The target was a MerR family transcriptional regulator from Bacillota, possibly just one domain of it.

Target sequence: MYKINEVSSIAGLSTHTLRYYEKEGILPPINRDHTGNRLYTEENIAWLDIVTCLKETNMPVQQIKEIVRLSIIGTTTIEERKRILLSHRIKIENQIKELELNINKVDRKIAFYEGKDEC

Starting nanobody, numbered sequentially along the chain: QVQLQESGGGLVQAGSSLRLACAATGSNFRFNIMGWYRQAPGKQRGMVAIINSRERTAYADSVKGRFTISRDNAKNTVYLQMNSLKPEDTATYYCHAFYLAEDEGELIFLLYWGQGTQVTVSS

This is the structural model for those sequences.
Amino acid sequence: MYKINEVSSIAGLSTHTLRYYEKEGILPPINRDHTGNRLYTEENIAWLDIVTCLKETNMPVQQIKEIVRLSIIGTTTIEERKRILLSHRIKIENQIKELELNINKVDRKIAFYEGKDEC
Amino acid sequence: QVQLQESGGGLVQAGSSLRLACAATGSNFRFNIMGWYRQAPGKQRGMVAIINSRERTAYADSVKGRFTISRDNAKNTVYLQMNSLKPEDTATYYCHAFYLAEDEGELIFLLYWGQGTQVTVSS
Repeated sequence: MYKINEVSSIAGLSTHTLRYYEKEGILPPINRDHTGNRLYTEENIAWLDIVTCLKETNMPVQQIKEIVRLSIIGTTTIEERKRILLSHRIKIENQIKELELNINKVDRKIAFYEGKDEC
Repeated sequence: QVQLQESGGGLVQAGSSLRLACAATGSNFRFNIMGWYRQAPGKQRGMVAIINSRERTAYADSVKGRFTISRDNAKNTVYLQMNSLKPEDTATYYCHAFYLAEDEGELIFLLYWGQGTQVTVSS
């Protein structure tokens, strides 16, 4: 069992974020000691690592929550989990295309400031 | 089968340093959490330090600033550098590893413990 400050350190999340994740159902209701302090399990920490990895791809919290919920149910939800990830992949692909267009805009501006140097 | 093997324990004087190592054999898992726990006679086993797969760490308050945990993912090994040792650090030190596996879409939580290595700090 781990205290909230220990989980904050290992997960790289503020204590506010940890409380928010509990409230939103990303984590199950957290155990408490006799004075009311939260006690986390290793399973909670492992789930936070998965959540953090997905969050780093800019996946919305509600989609992350749904993947976690479906994963707990088991093998019957594999296709739905894949659908969520594929939808998110498409969003990332579109972002890559937009960034490539932005690079081209910057390159044209650089060429303008260098005079009429062609390419 | 997975086994955790600790090394580096021993008898030292107060103020000395020790480095514990724990190698995981029998799998190539990248463990979600590796760490060290300790148990003194008549006490409960308590967390000393943990490290996750992204090398983020957490320490017990009693060891902060004196102990440093690290891991080598290629060797599946976790280390504990123990500096400025005190007699109250005397305990059996246990390696611990936790792996979240996914098998055909089901989640499996696998916990492993080493046999323990004795650390004795004399005044």

All structures and effects on binding reported here came from computation, not experiment.

The first candidate, Asn52→Val/Arg54→His/Arg56→Thr, was far less likely to bind, by the model. In the nanobody's CDR2, Asn52 and Arg56 had hydrogen-bonded to the backbone of target Ile10 and Ser9, respectively, while Arg54 formed a salt bridge with target Glu56. Valine's side chain cannot hydrogen-bond and the other replacements are shorter, so several links were probably lost together. No reliable pose emerged, and the starting design remained the parent sequence.

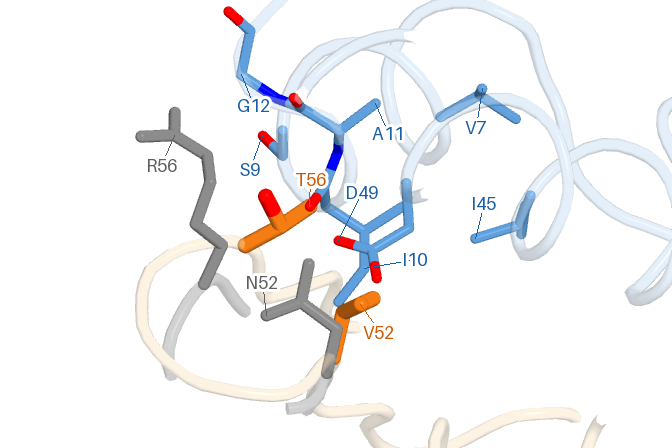
Arg56→Thr and Asn52→Val overlaid on the parent pose near target Ser9, Ile10 and Gly12, with old side chains gray, new ones orange and target residues blue. Each close-up shows one of several predicted models, with close polar atoms joined by dashes; the text follows the consensus of the predictions, so the two can differ.

Ile51→Thr/Thr57→Ile/Ala58→Gly lowered the predicted likelihood of binding. Of these CDR2 residues, the first two had only grazed target Ile10, while Ala58 rested against target Glu6. Glycine may have removed that packing and loosened the backbone, though the pose was too uncertain to tell.

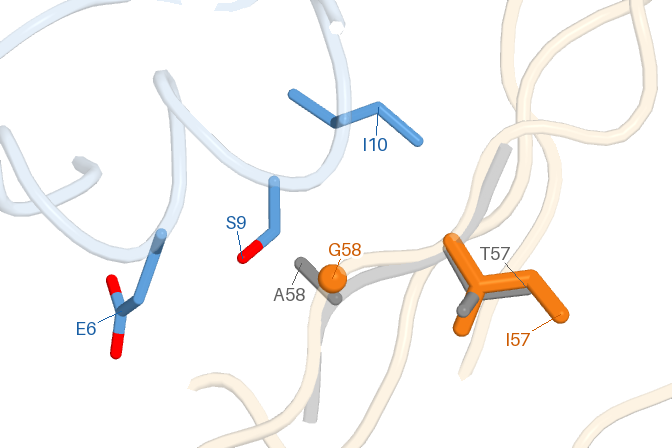
Ala58→Gly and Thr57→Ile beside target Glu6, Ser9 and Ile10.

With Thr57→Leu/Phe98→Lys/Leu107→Asn, the model found binding much less likely and settled on no dependable pose. In CDR3, Phe98 had lain against target Glu42 and Ala46, and Leu107 against target Trp47. Polar replacements plausibly suited this packing poorly, despite the acid near Lys98.

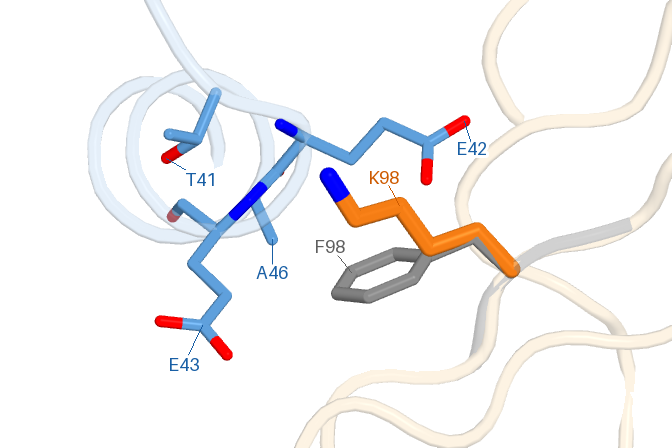
Phe98→Lys overlaid on the parent pose near target Glu42, Glu43 and Ala46.

Arg56→Thr/Gly105→Ser/Leu107→Phe also made binding far less likely in the model, with no clear placement. The backbone of CDR3 Gly105 had hydrogen-bonded to target Arg81. Serine might have restricted that loop shape, but the shortened residue 56 or a bulky ring beside target Trp47 could equally have been responsible.

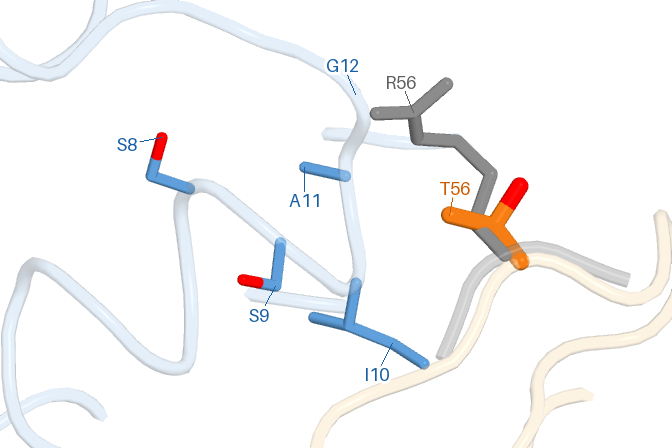
Arg56→Thr near target Ser9, Ile10 and Gly12.

For Phe98→Lys/Glu104→Asp/Leu107→Phe, the computed chance of binding fell sharply. Glu104 had only brushed target Thr75 and Ile78, and aspartate kept its charge. The two altered CDR3 packing residues were thus likelier causes, although no trustworthy pose was available to separate them.

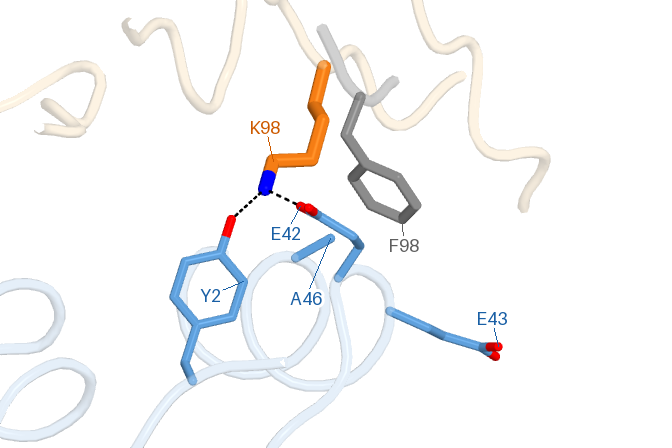
Phe98→Lys near target Glu42, Glu43 and Ala46.

Asn52→Lys/Thr57→Asp/Leu107→Ile left the nanobody much less likely to bind, by the model, and without a settled pose. Isoleucine preserved the hydrophobic character facing target Trp47. Lysine was a bigger departure, placing a long, charged chain where a compact amide had fitted against target Ile10.

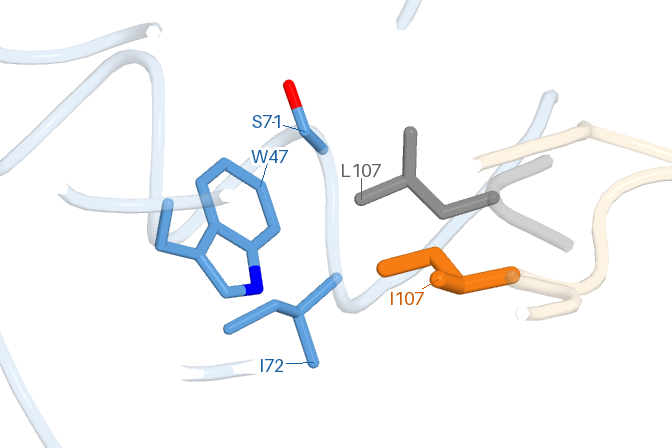
Leu107→Ile overlaid on the parent pose near target Trp47, Ser71 and Ile72.

The model rated Asn52→Glu/Gly105→Pro far less likely to bind and could not place it reliably. Glutamate cannot donate a hydrogen bond as asparagine can, and proline constrains the backbone. The links to target Ile10 and Arg81 may therefore both have suffered.

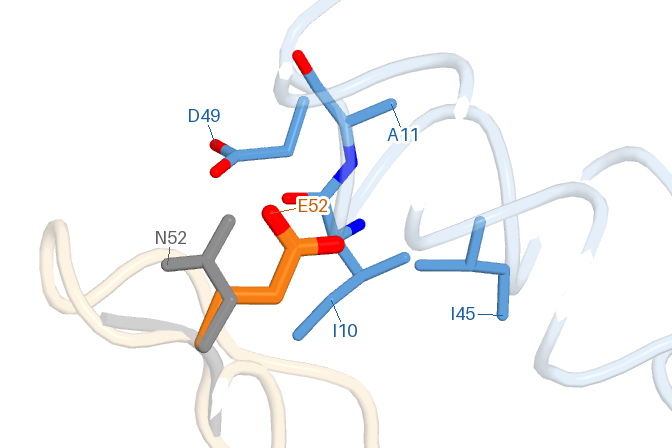
Asn52→Glu overlaid on the parent pose near target Ile10, Ala11 and Asp49.

Predicted binding became much less likely with Ala58→Lys/Gly105→Val/Phe109→Lys. Binder Ala58 and Phe109 had packed against target Glu6 and Glu43, so lysines might have seemed complementary, yet no convincing pose formed. Any attraction was perhaps outweighed by lost ring packing or a branched residue replacing the flexible Gly105.

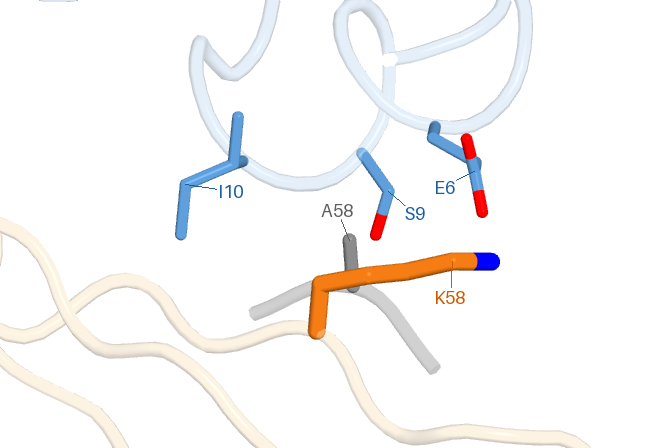
Ala58→Lys near target Glu6, Ser9 and Ile10.

Asn52→Trp/His96→Arg steeply reduced the modelled likelihood of binding, leaving the pose unresolved. His96, in CDR3, had both packed against and hydrogen-bonded to target Glu42. Arginine may have been too long for that arrangement, and tryptophan too large for the space beside target Ile10.

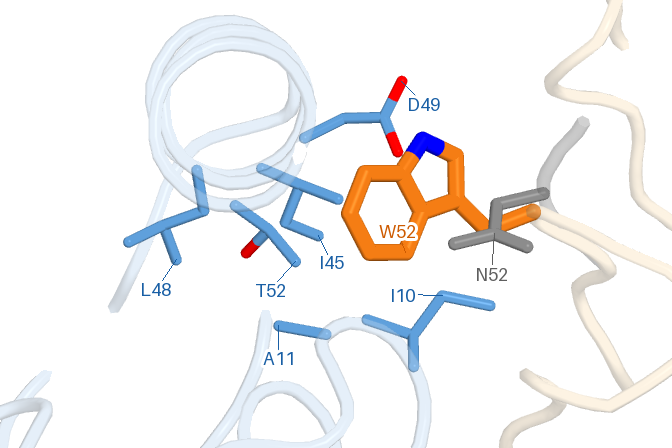
Asn52→Trp overlaid on the parent pose near target Ile10, Ile45 and Asp49.

Asn32→His/Phe98→Asn was less likely to bind, by the model. In CDR1, His32 turned a marginal contact with target Asp49 into a hydrogen bond and packed against target Ala46 and Ile50. Asn98 hydrogen-bonded to target Glu42 but gave up the ring's packing, a loss that the new contacts apparently did not repay.

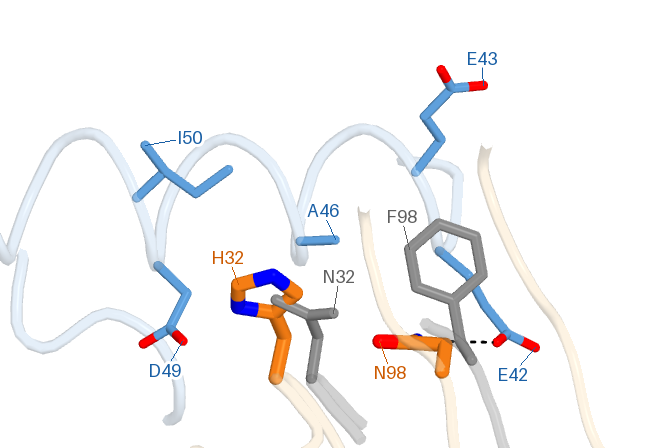
Phe98→Asn and Asn32→His near target Glu42, Ala46, Asp49 and Ile50.

Ser53→Arg/Arg56→Lys/Ala58→Arg made binding far less probable in the model. Ser53 had lacked a stable contact, while Arg56 had lain across target Ile10 and Gly12. Two added arginines may have crowded CDR2 or concentrated too much charge there, but no firm pose showed which.

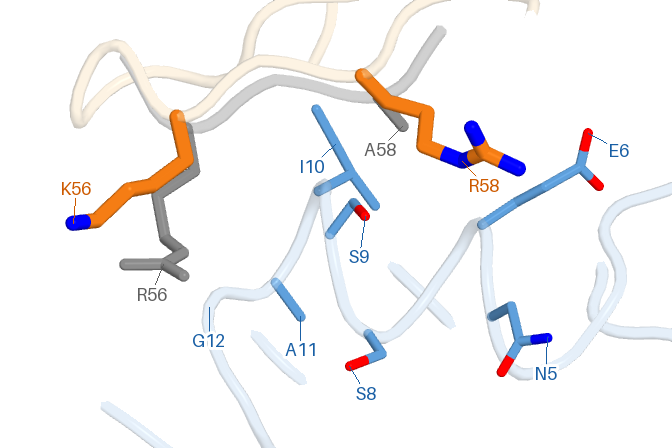
Ala58→Arg and Arg56→Lys near target Glu6, Ser9, Ile10 and Gly12.

Leu107→Ser/Phe109→Tyr left the predicted likelihood of binding essentially unchanged, and the parent sequence was retained. Ser107 lost contact with target Trp47, while Tyr109 kept an aromatic ring against target Glu43. Leucine at 107 was thus dispensable in this combination, possibly helped by new CDR1 packing on target Glu42 and Ala46.

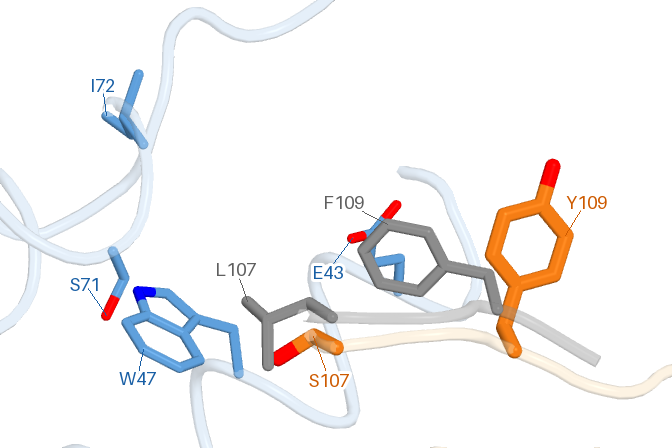
Phe109→Tyr and Leu107→Ser beside target Glu43 and Trp47.

Glu104→Gly/Leu107→Val/Leu111→Ala was more likely to bind, by the model, and became the parent sequence. The smaller Val107 still packed against target Trp47, now joined by binder Phe109. Gly104 remained peripheral, and Ala111 lost a faint contact with target Glu42, which binder Ile33 now packed against. Trimming CDR3 may have let it settle better, though no single substitution could be credited.

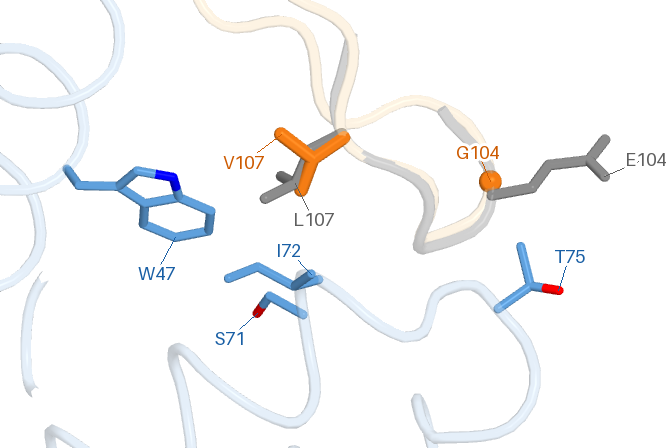
Leu107→Val and Glu104→Gly near target Trp47, Ser71 and Thr75.

Against this new parent, Asn28→Asp/Ile33→Val/Asp103→Glu made little difference to the computed chance of binding and was not kept. Binder positions 28 and 103 made no lasting contacts before or after. Val33 only skimmed target Ile45, where isoleucine had packed, but binder Phe98 moved into contact with it, perhaps compensating.

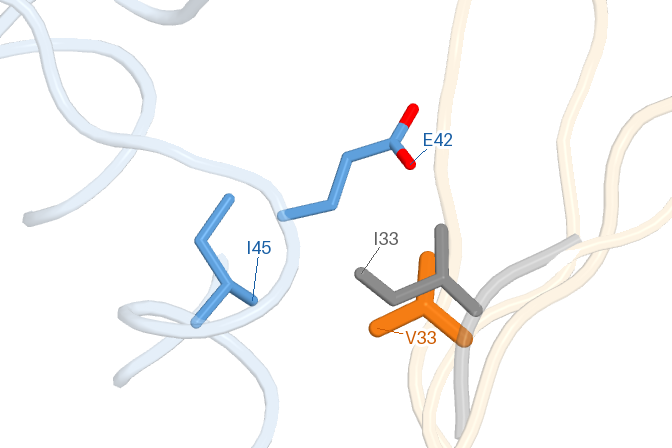
Ile33→Val beside target Glu42 and Ile45.

With Ile50→Lys/Arg54→Asp/Gly104→Pro, binding was predicted to be far less likely, and no credible pose remained. Lysine put a charge where binder Ile50 had packed against target Tyr2 and Ile10, and aspartate set an acid opposite target Glu56. Either could have been damaging, as could a proline stiffening CDR3.

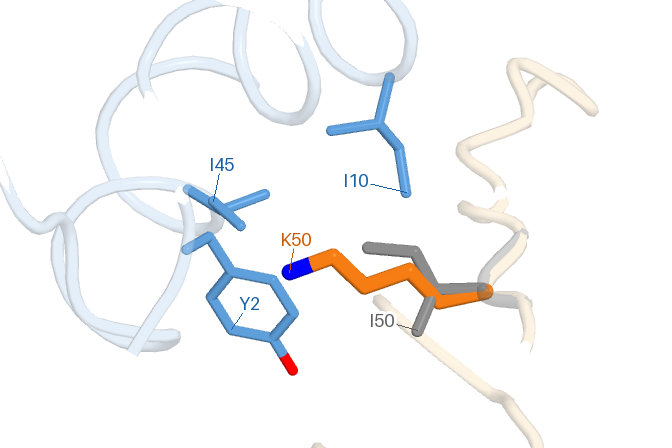
Ile50→Lys overlaid on the parent pose near target Tyr2, Ile10 and Ile45.

The model judged Ile51→Ala/Phe98→Val less likely to bind. Position 51 stayed at the fringe of target Ile10, while Val98 kept contact with target Glu42 but lost Glu43. Binder Phe109 also left target Trp47, suggesting that hydrophobicity alone could not replace the ring at 98.

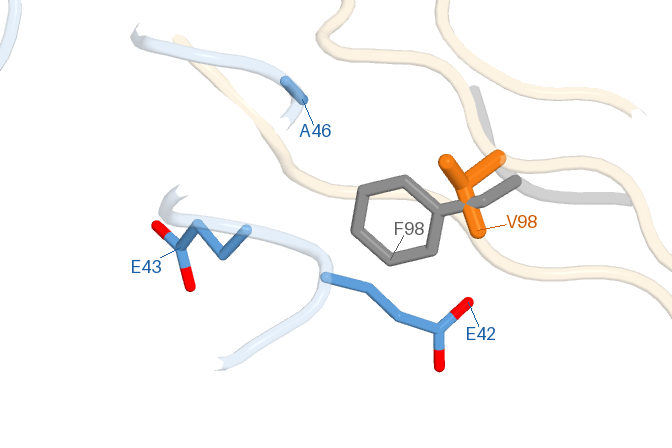
Phe98→Val near target Glu42, Glu43 and Ala46.

Ile51→Leu/Arg54→Gly/Phe98→Ile was much less likely to bind, by the model. Leu51 remained marginal, and Ile98, like valine, reached target Glu42 but not Glu43. Gly54 also surrendered the salt bridge to target Glu56, which plausibly explained the steeper fall.

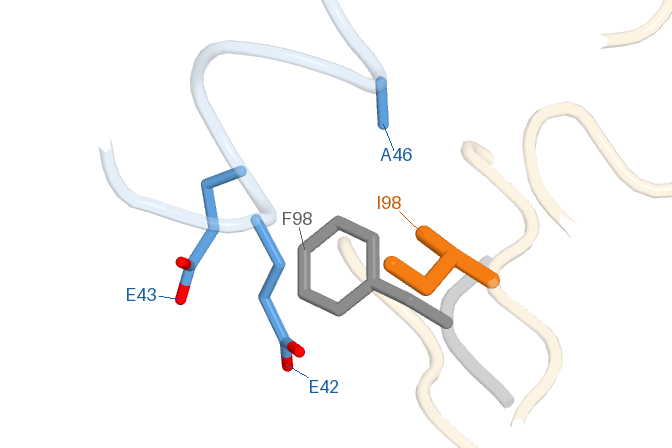
Phe98→Ile near target Glu42, Glu43 and Ala46.

Arg56→Asn/Ala58→Leu raised the predicted likelihood of binding and was carried forward. Asn56 kept the packing on target Ile10 and Gly12 and added Ala11. Leu58 reached beyond target Glu6 to Tyr2 and Ile10, although framework Met47 lost its contact with Glu6. Binder Asn32 and Ser53 also gained hydrogen bonds to target Asp49. Fuller coverage around target Ile10 probably helped, but neither substitution was tested alone.

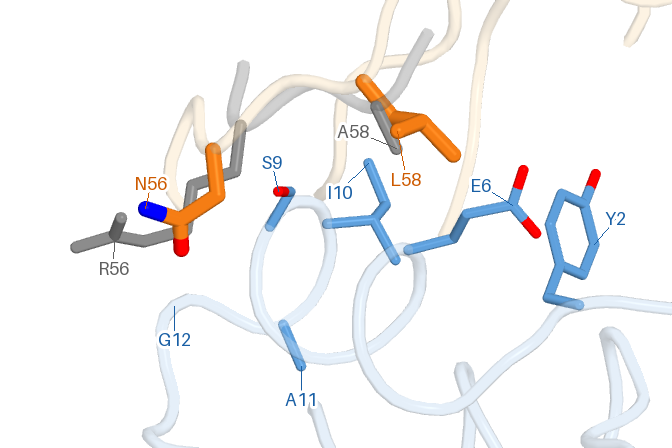
Arg56→Asn and Ala58→Leu near target Tyr2, Glu6, Ile10, Ala11 and Gly12.

The best design carried Arg56→Asn/Ala58→Leu/Glu104→Gly/Leu107→Val/Leu111→Ala. By the model, it was far more likely to bind than the starting nanobody, and its interface was confidently predicted.

Final sequence: QVQLQESGGGLVQAGSSLRLACAATGSNFRFNIMGWYRQAPGKQRGMVAIINSRENTLYADSVKGRFTISRDNAKNTVYLQMNSLKPEDTATYYCHAFYLAEDGGEVIFLAYWGQGTQVTVSS

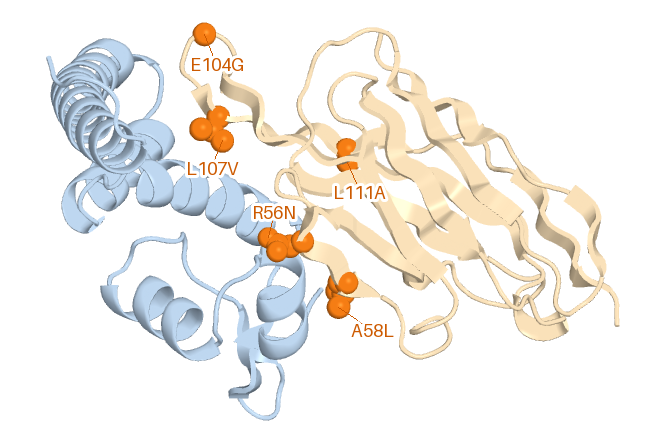
The final complex, with the target pale blue, the binder pale orange and side chains that differ from the start as orange spheres.

The predictions favored a binder that covered two patches. Around target Tyr2 and Ile10, they favored hydrophobic Ile50 and Leu58 with compact amides at 52 and 56, and framework Tyr37 hydrogen-bonding to Tyr2. Along target Glu42 to Trp47, they favored aromatic rings at 98 and 109, supported by hydrophobic Ile33, Leu100 and Val107. Polar anchors completed the interface: binder His96 to target Glu42, Asn32 and Ser53 to Asp49, Arg54 to Glu56, and Glu102 and the Gly105 backbone to Arg81.

Every candidate that replaced binder Asn52, Arg54, Phe98 or Gly105 fared worse in the model, though always alongside other substitutions. The predictions also argued against putting lysine or arginine at packing positions merely because a target acid lay nearby. They favored keeping the anchors, extending packing near target Ile10 and using smaller side chains at the edges of CDR3.